# Mutating a minibinder against a bacterial response regulator

The target is a bacterial two-component system response regulator.

Target sequence: MSTEGKKKVLVVEDNPIFSKMLKARLMSAGFEVIIEEDGLTGYNTALKAEPDVILLDLMLPRMDGHKVCRLLKFSSKFQNVPVIILTSRDLEEDAELAKKNGADAFVVKTTRTDVLMGVINTLLSKAELKKNAV

Starting binder: PPTIEAELAWAARNSPRLLRSLERLLALMEAEASDPGASAEEKARLIEEIDEGGRSYLLEVERERRRLERERRRQ

Predicted complex (target, then binder):
Amino acid sequence: MSTEGKKKVLVVEDNPIFSKMLKARLMSAGFEVIIEEDGLTGYNTALKAEPDVILLDLMLPRMDGHKVCRLLKFSSKFQNVPVIILTSRDLEEDAELAKKNGADAFVVKTTRTDVLMGVINTLLSKAELKKNAV
Amino acid sequence: PPTIEAELAWAARNSPRLLRSLERLLALMEAEASDPGASAEEKARLIEEIDEGGRSYLLEVERERRRLERERRRQ
């Protein structure tokens, strides 16, 4: 059976060790993973690859992760694609701004794999319900 | 901002077990993609090692960034 069973995750993260951690954790959970290292290429890849969910680091070179989140959520193409913001956990102001910009979740980078997968799967289920209610 | 090589070198010095666990898990995932049958128990064990070592790595990275910021402010 040739099925497109794997959900596609786009990760926008410039730290090569953390991006490897995310890739390994996501692949082990059955996801197809694309890594991009900066916000502009991340945005362009989102347009081309049509991911099912986006994990987005706030601390990116050249482009503020909050700006990337805003661009994604105000585009009609990505309104139903969950965006999860990743943070180092120090800034409550970032959580409020992420919510204001339409982020679907705000997750600390040290979060355990099972918790992160739970957040992702909840958002994927929610996004699937939105598509079916069209 | 450090290069990929600089970050990998830093990780090799400070978090060698994490790096090994990551490389092993990625290799298992690549093998499973082309030849299903990889051990679920081994993957779960590596995930636990990566969660534990990854938390330590990320806390060290943040502490080092704060230390460097403090040094710049004092200079």
């Amino acid at each position: 059976m040739s099925t497109e069973g794997k959900k596609k995750v786009l990760v926008v993260e410039d730290n090569p060790i953390f991006s490897k951690m995310l890739k390994a954790r996501l692949m082990s959970a059955g996801f197809e993973v694309i890594i991009e290292e900066d916000g502009l290429t991340g945005y362009n890849t989102a347009l081309k690859a049509e991911p099912d969910v986006i994990l987005l680091d706030l601390m990116l070179p050249r482009m503020d992760g909050h700006k990337v989140c805003r661009l994604l959520k105000f585009s009609s193409k990505f309104q139903n694609v969950p965006v999860i913001i990743l943070t180092s956990r120090d800034l409550e102001e970032d959580a409020e701004l992420a919510k204001k910009n339409g982020a679907d979740a705000f997750v600390v980078k040290t979060t355990r794999t099972d918790v992160l997968m739970g957040v992702i799967n909840t958002l994927l289920s929610k996004a699937e319900l939105k598509k079916n209610a069209v | 901002p450090p290069t990929i090589e600089a970050e990998l070198a830093w990780a090799a010095r400070n978090s060698p077990r994490l790096l090994r666990s990551l490389e092993r898990l990625l290799a298992l995932m690549e093998a499973e993609a082309s030849d299903p049958g990889a051990s679920a128990e081994e993957k779960a064990r590596l995930i636990e090692e990566i969660d534990e070592g990854g938390r330590s790595y990320l806390l060290e990275v943040e502490r080092e960034r704060r230390r460097l910021e403090r040094e710049r402010r004092r200079q």

All structures and binding effects described here are computed predictions, not measurements.

## The central contacts of helices 2 and 3

In round 1, the predicted effect of p.Leu18Phe + p.Glu23Asp + p.Tyr57Trp on binding is detrimental. In the parent sequence, the best design so far, Leu18 rests on target Met21, Tyr57 hydrogen-bonds to target Asn15, and Glu23 has no steady partner. The variant cannot be placed reliably, so crowding by the larger rings is only a guess.

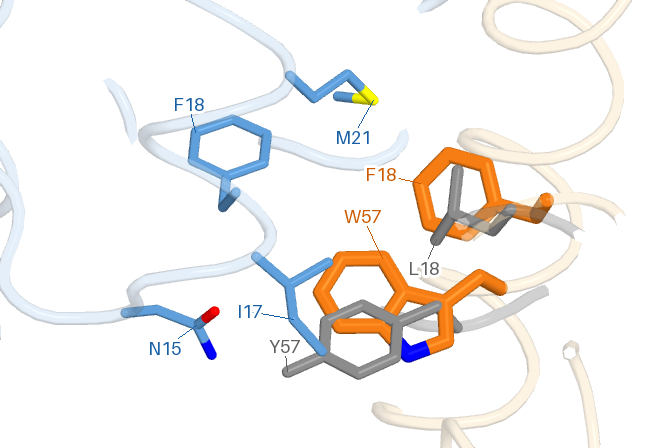
Mutations p.Tyr57Trp and p.Leu18Phe, old side chains gray and new ones orange, with target Asn15, Ile17, Phe18 and Met21 in blue. Each close-up shows one of several predicted models, with close polar atoms joined by dashes; the description keeps to bonds found in a majority of the models.

Adding p.Ile47His + p.Asp51Leu + p.Arg66Asn in round 2 should make binding much weaker. Binder Asp51 forms a salt bridge with target Arg25 and hydrogen-bonds to the backbone and side chain of target Thr113, with binder Ile47 packed alongside. Leucine cannot make these polar bonds, which may explain why no convincing complex emerges.

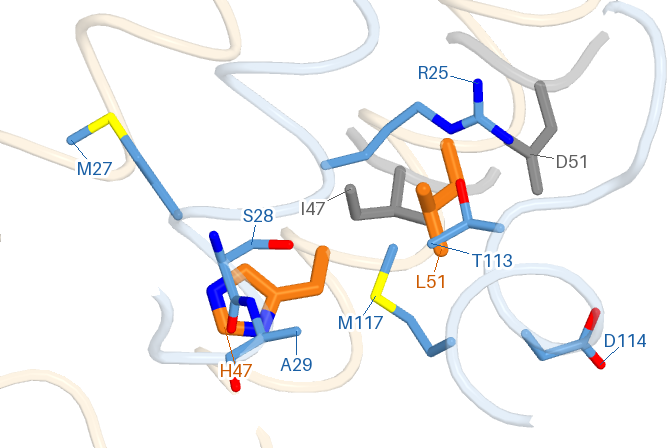
Mutations p.Asp51Leu and p.Ile47His, laid onto the parent pose near target Arg25, Ser28 and Thr113.

Round 3 alters the binder by p.Leu58Val + p.Glu62Arg, and its predicted grip loosens. Binder Leu58 lies against target Phe18, Lys109 and Thr110, whereas Glu62 only grazes target Ser88. The new arrangement is uncertain, but valine may be too short to fill leucine's place.

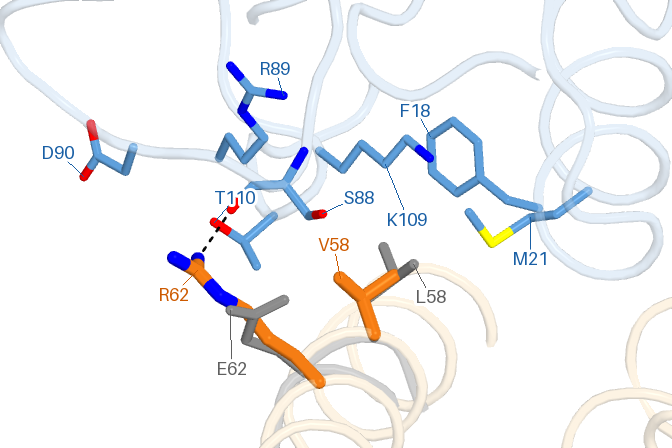
Mutations p.Leu58Val and p.Glu62Arg with target Phe18, Ser88, Arg89, Lys109 and Thr110.

In round 4, the computed effect of p.Leu19Gln + p.Leu22Met + p.Tyr57Phe is strongly detrimental. Binder Leu19 brushes target Ile17, and Leu22 sits against target Lys20 and Met21. Disturbing this packing could matter, as could losing the tyrosine hydroxyl that can bond to target Asn15; there is no dependable structure to decide.

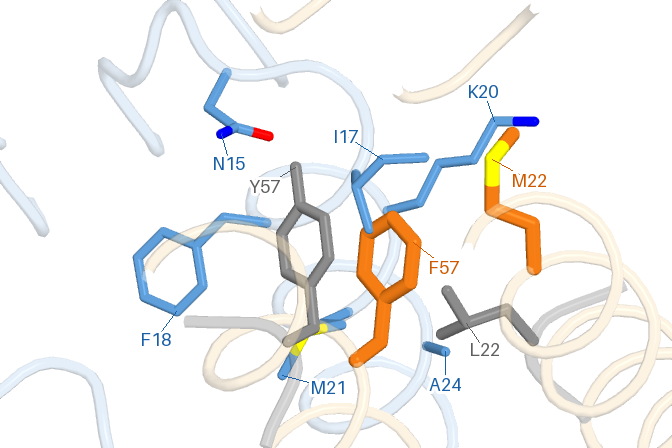
Mutations p.Leu22Met and p.Tyr57Phe, laid onto the parent pose near target Asn15, Lys20 and Met21.

Introducing p.Ile4Leu + p.Leu18Glu + p.Glu48Leu in round 5 should weaken binding greatly. The variant finds no clear position. Plausibly, a carboxylate suits the greasy target Met21 poorly, while leucine cannot replace binder Glu48's salt bridge to target Arg112. The Ile4 contact with target Pro16 may also suffer.

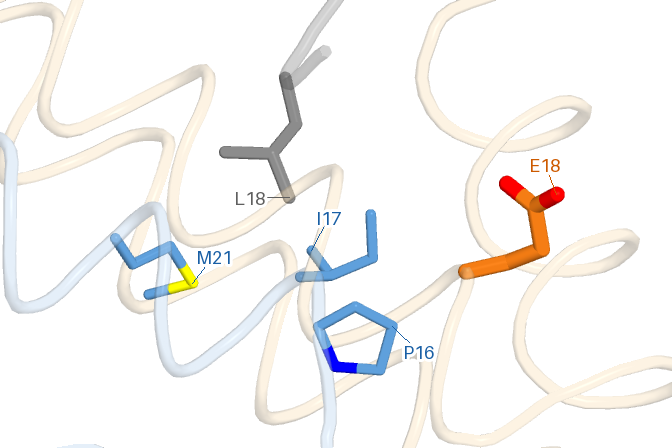
Mutation p.Leu18Glu, laid onto the parent pose near target Pro16, Ile17 and Met21.

## Along the target helix from Pro16 to Ser28

Round 6 alters the binder by p.Met29Asn + p.Tyr57Trp + p.Glu62Asp. Its predicted grip tightens, and all three mutations enter the parent sequence. Binder Asn29 keeps methionine's packing against target Met27 and Ser28, adding hydrogen bonds to Ser28 and the Ala24 backbone. Trp57 trades tyrosine's hydrogen bond for broader contact with target Asn15, Ile17, Phe18 and Met21, while Asp62 stays peripheral. Either the amide or the larger ring could supply the gain.

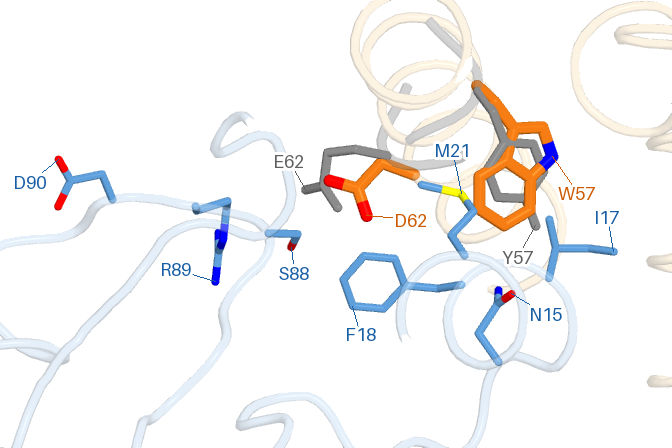
Mutations p.Tyr57Trp and p.Glu62Asp with target Asn15, Ile17, Phe18, Met21 and Arg89.

In round 7, the predicted effect of p.Ser21Ala + p.Glu23Asp is roughly neutral, and neither is kept. Binder position 21 has no steady contact before or after. Asp23 gains a salt bridge to target Lys20, but such pairs often earn little where water competes for the charges.

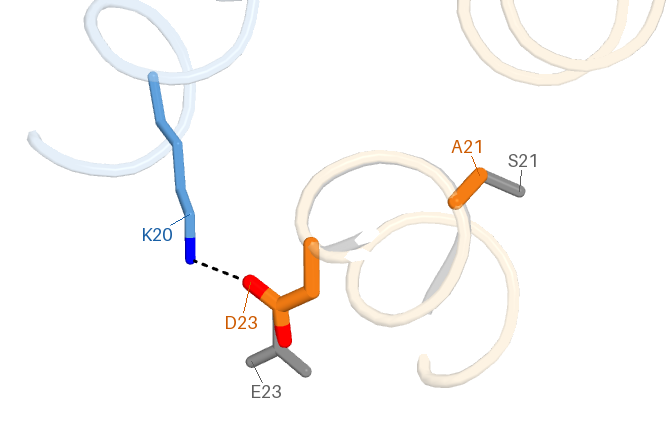
Mutations p.Glu23Asp and p.Ser21Ala with target Lys20.

Adding p.Leu18Phe + p.Asn29Met + p.Glu48Ala in round 8 should make binding far weaker. Besides enlarging the side chain facing target Met21, this removes binder Asn29's hydrogen bonds and Glu48's pairing with target Arg112. Those polar losses are likely culprits, although the variant's placement is unresolved.

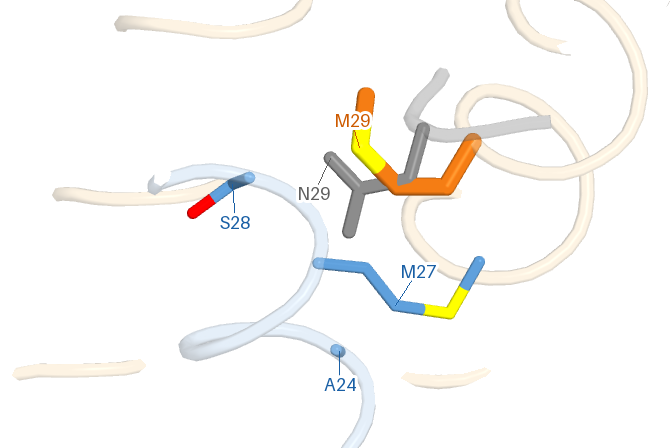
Mutation p.Asn29Met with target Ala24, Met27 and Ser28.

Round 9 brings p.Arg55Lys + p.Trp57Leu + p.Arg65Asp, and the modelled grip loosens sharply. Binder Arg55 leans on target Thr110, and Arg65 hardly reaches target Asn15. No reliable complex results, perhaps because leucine cannot cover the broad surface beneath the Trp57 indole.

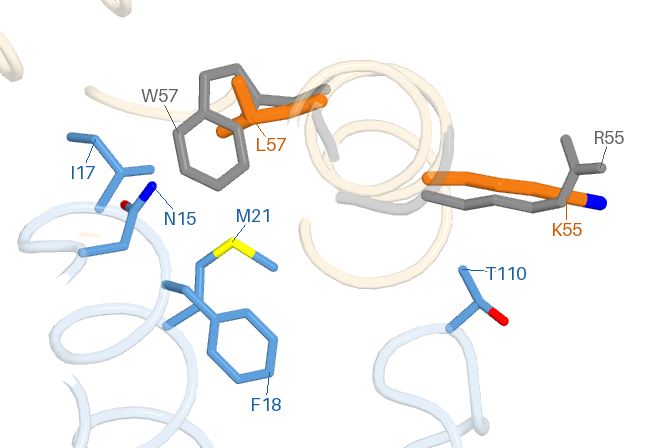
Mutations p.Trp57Leu and p.Arg55Lys with target Ile17, Phe18, Met21 and Thr110.

In round 10, the predicted effect of p.Glu7Gln + p.Leu18Phe + p.Glu23Asp is favorable, and all three are carried forward. Binder Gln7 retains glutamate's hydrogen bond to target Asn15, and Asp23 pairs with target Lys20. Binder Phe18 covers target Ile17 as well as Met21, while Trp57 gives up Met21. Phe18, Asp23 and Trp57 fared poorly together in round 1, so their value apparently depends on the rest of the binder.

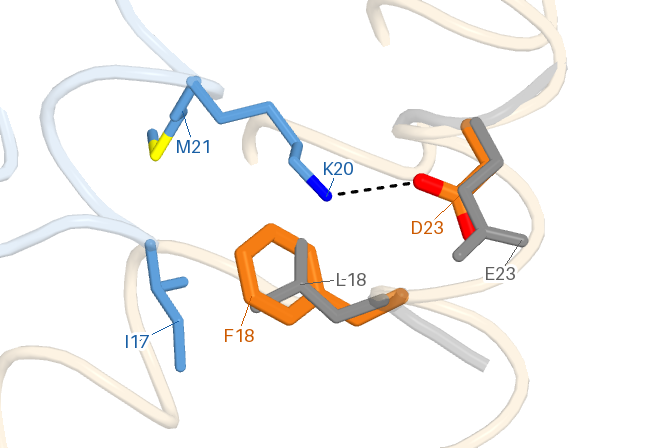
Mutations p.Leu18Phe and p.Glu23Asp with target Ile17, Lys20 and Met21.

Introducing p.Ile4Asn + p.Leu25Tyr + p.Arg55Leu in round 11 should weaken binding severely. The original side chains meet target Pro16, Ala24 and Thr110, respectively. Asparagine may be too polar for the proline ring, or tyrosine too bulky against the alanine, but the variant's geometry is too uncertain to tell.

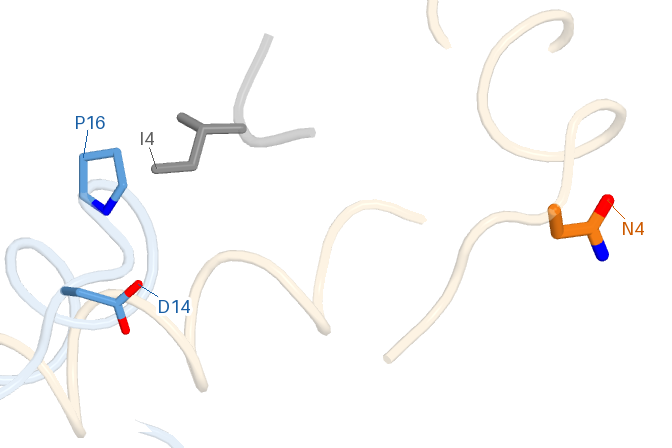
Mutation p.Ile4Asn, laid onto the parent pose near target Asp14 and Pro16.

## Helix 3 and the target segment from Lys109 to Thr113

Round 12 alters the binder by p.Asp23Gln + p.Leu26Met + p.Leu58Ala, greatly loosening its predicted grip. Gln23 loses the bridge to target Lys20, Met26 only skims target Ala24 where leucine packed, and the small Ala58 no longer reaches target Thr110. The binder shifts, and its Asp51 leaves target Arg25 to sit near the like-charged Asp114. Lost packing thus seems able to unsettle polar contacts elsewhere.

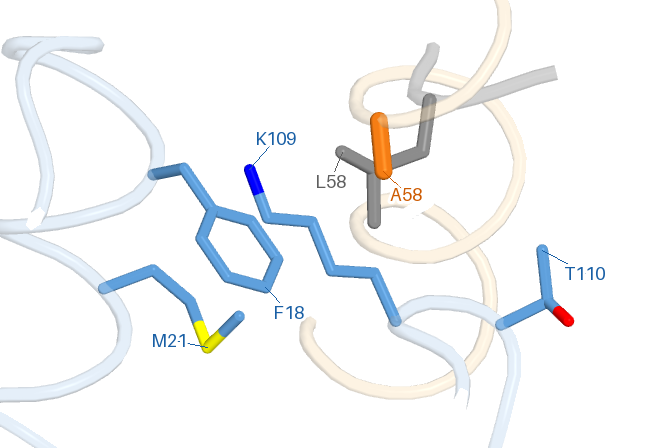
Mutation p.Leu58Ala with target Phe18, Met21, Lys109 and Thr110.

In round 13, the computed effect of p.Phe18Leu + p.Asp23Ser + p.Leu58Asp is strongly detrimental. The binder gives up its ring over target Ile17 and its charge opposite target Lys20. No trustworthy complex emerges, and a carboxylate facing target Phe18 would probably be costly to strip of water.

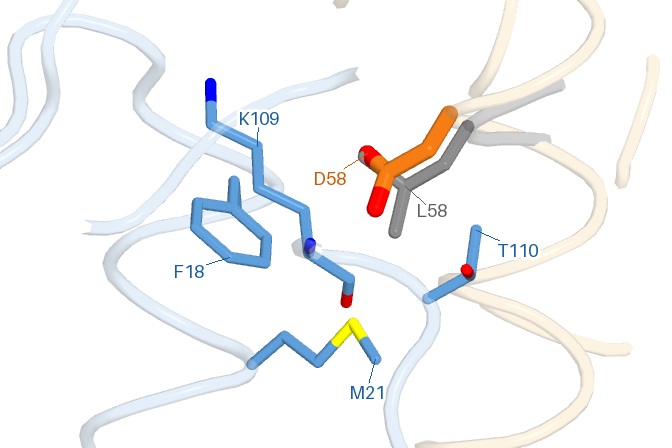
Mutation p.Leu58Asp, laid onto the parent pose near target Phe18, Lys109 and Thr110.

Adding p.Leu22Val + p.Leu59Tyr in round 14 should make binding much weaker. Local contacts do not explain it: Val22 still meets target Lys20 and Met21, and Tyr59 still meets target Thr110. However, binder Asp51 switches its salt bridge from target Arg25 to Arg112 and again approaches Asp114, suggesting an indirect cost.

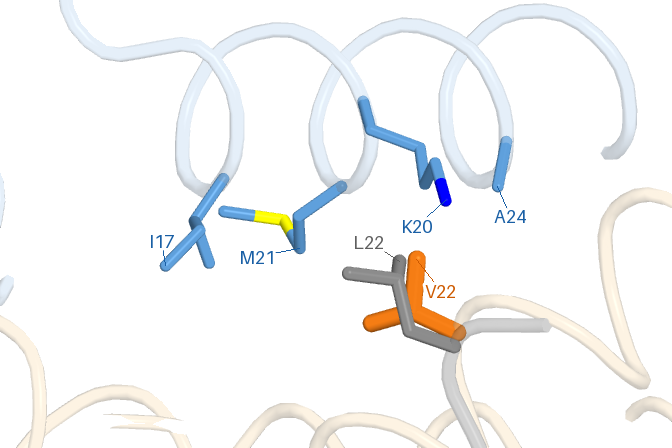
Mutation p.Leu22Val with target Ile17, Lys20, Met21 and Ala24.

Round 15 brings p.Leu58Asn + p.Asp62Tyr + p.Arg65Gln, and the expected grip loosens greatly. Gln65 removes a positive charge near target Arg89, but Tyr62 removes a complementary negative one, and Asn58 puts a polar amide where leucine met target Phe18. The losses presumably dominate, though the binder's position is unclear.

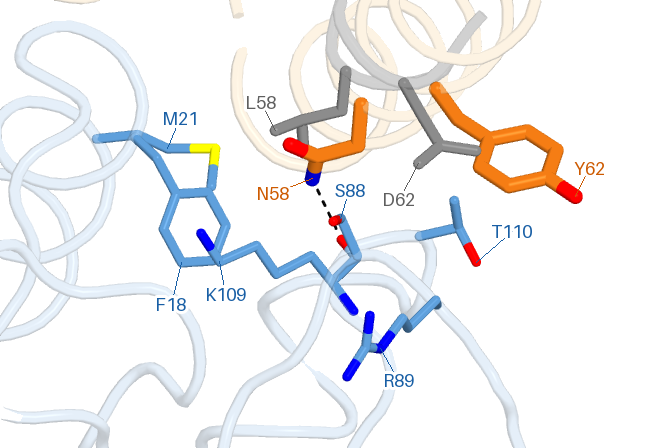
Mutations p.Leu58Asn and p.Asp62Tyr with target Phe18, Arg89, Lys109 and Thr110.

In round 16, the predicted effect of p.Ile47Trp + p.Glu48Asn + p.Arg66Ala is highly detrimental. Tryptophan may not fit where binder Ile47 meets target Thr113, and Asn48 cannot form a salt bridge with target Arg112. Removing Arg66's charge near target Arg89 apparently cannot compensate, and no settled complex appears.

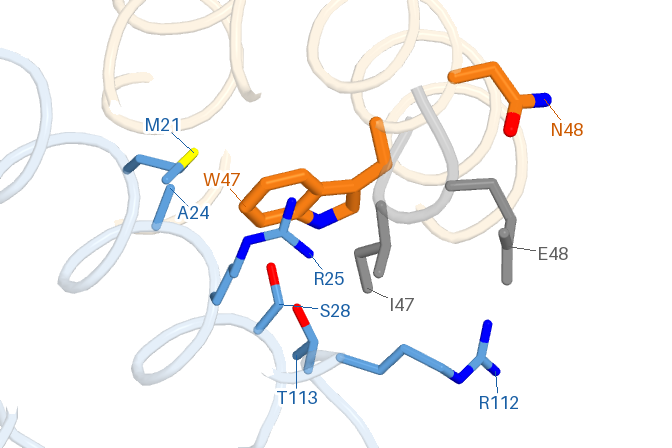
Mutations p.Ile47Trp and p.Glu48Asn with target Arg25, Arg112 and Thr113.

## Helix 1 and the flanking contacts

Introducing p.Ile4Val + p.Gln7Asn + p.Leu58Asp in round 17 should leave binding far weaker. The shortened helix 1 side chains may fall short of target Pro16 and Asn15, although the structure is uncertain. Every replacement of binder Leu58 has accompanied a predicted loss, which suggests that its size and hydrophobicity both matter, though none was made alone.

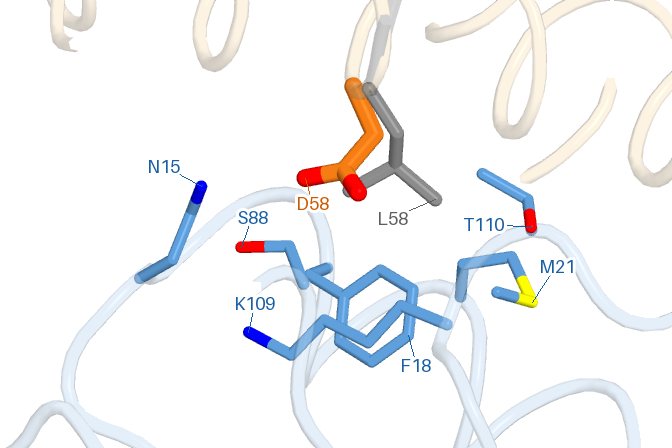
Mutation p.Leu58Asp with target Phe18, Met21, Lys109 and Thr110.

Round 18 alters the binder by p.Ala6Glu + p.Ala11Leu. Its predicted grip tightens, and both join the parent sequence. Where Ala11 only grazed target Ile17, the longer Leu11 packs against it, and binder Ile4 now reaches it too, although Leu26 loses target Lys23. Position 6 makes no steady contact either way, so better burial of Ile17 is the likelier explanation, but the mutations are not separated.

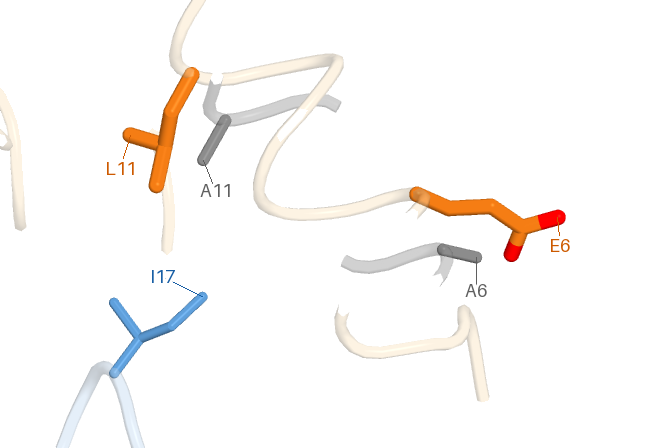
Mutations p.Ala11Leu and p.Ala6Glu with target Ile17.

In round 19, the predicted effect of p.Leu26Thr + p.Glu41Ala + p.Arg55Gln is about neutral, so the parent sequence stands. Thr26 keeps target Lys20 but loses Ala24, and binder position 41 remains without a partner. Gln55 replaces arginine's packing against target Thr110 with a hydrogen bond to its backbone, while binder Asp51 loses its bond to the target Thr113 backbone. Gains and losses may cancel.

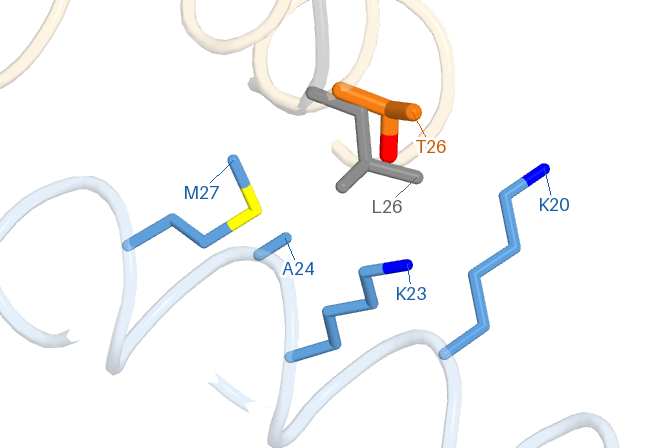
Mutation p.Leu26Thr with target Lys20, Lys23, Ala24 and Met27.

## The whole interface

The best design comes from round 18 and is predicted to bind far better than the start. It carries p.Ala6Glu + p.Glu7Gln + p.Ala11Leu + p.Leu18Phe + p.Glu23Asp + p.Met29Asn + p.Tyr57Trp + p.Glu62Asp.

Final binder: PPTIEEQLAWLARNSPRFLRSLDRLLALNEAEASDPGASAEEKARLIEEIDEGGRSWLLEVDRERRRLERERRRQ

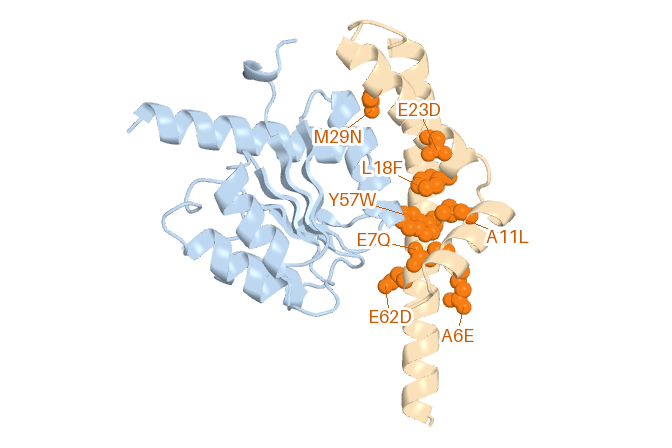
The final complex, target pale blue and binder pale orange, with side chains that differ from the start as orange spheres.

The predictions favor hydrophobic cover over target Ile17, Phe18 and Met21, supplied by aromatic rings at binder positions 18 and 57 and leucines at 11, 22 and 58. Aliphatic side chains at binder positions 4, 25, 26 and 47 extend that packing.

Around it, they favor matched polar groups: binder Asp51 against target Arg25 and Thr113, Glu48 against target Arg112, Asn29 against target Ala24 and Ser28, and Gln7 against target Asn15. Binder Asp23's bridge to target Lys20 seems to add little by itself.

Because the mutations came in groups, these preferences are inferences. The predictions argue against shrinking binder Leu58 or making it polar, putting charge on the hydrophobic patch, removing the acids at 48 and 51, and any repacking that draws Asp51 away from target Arg25.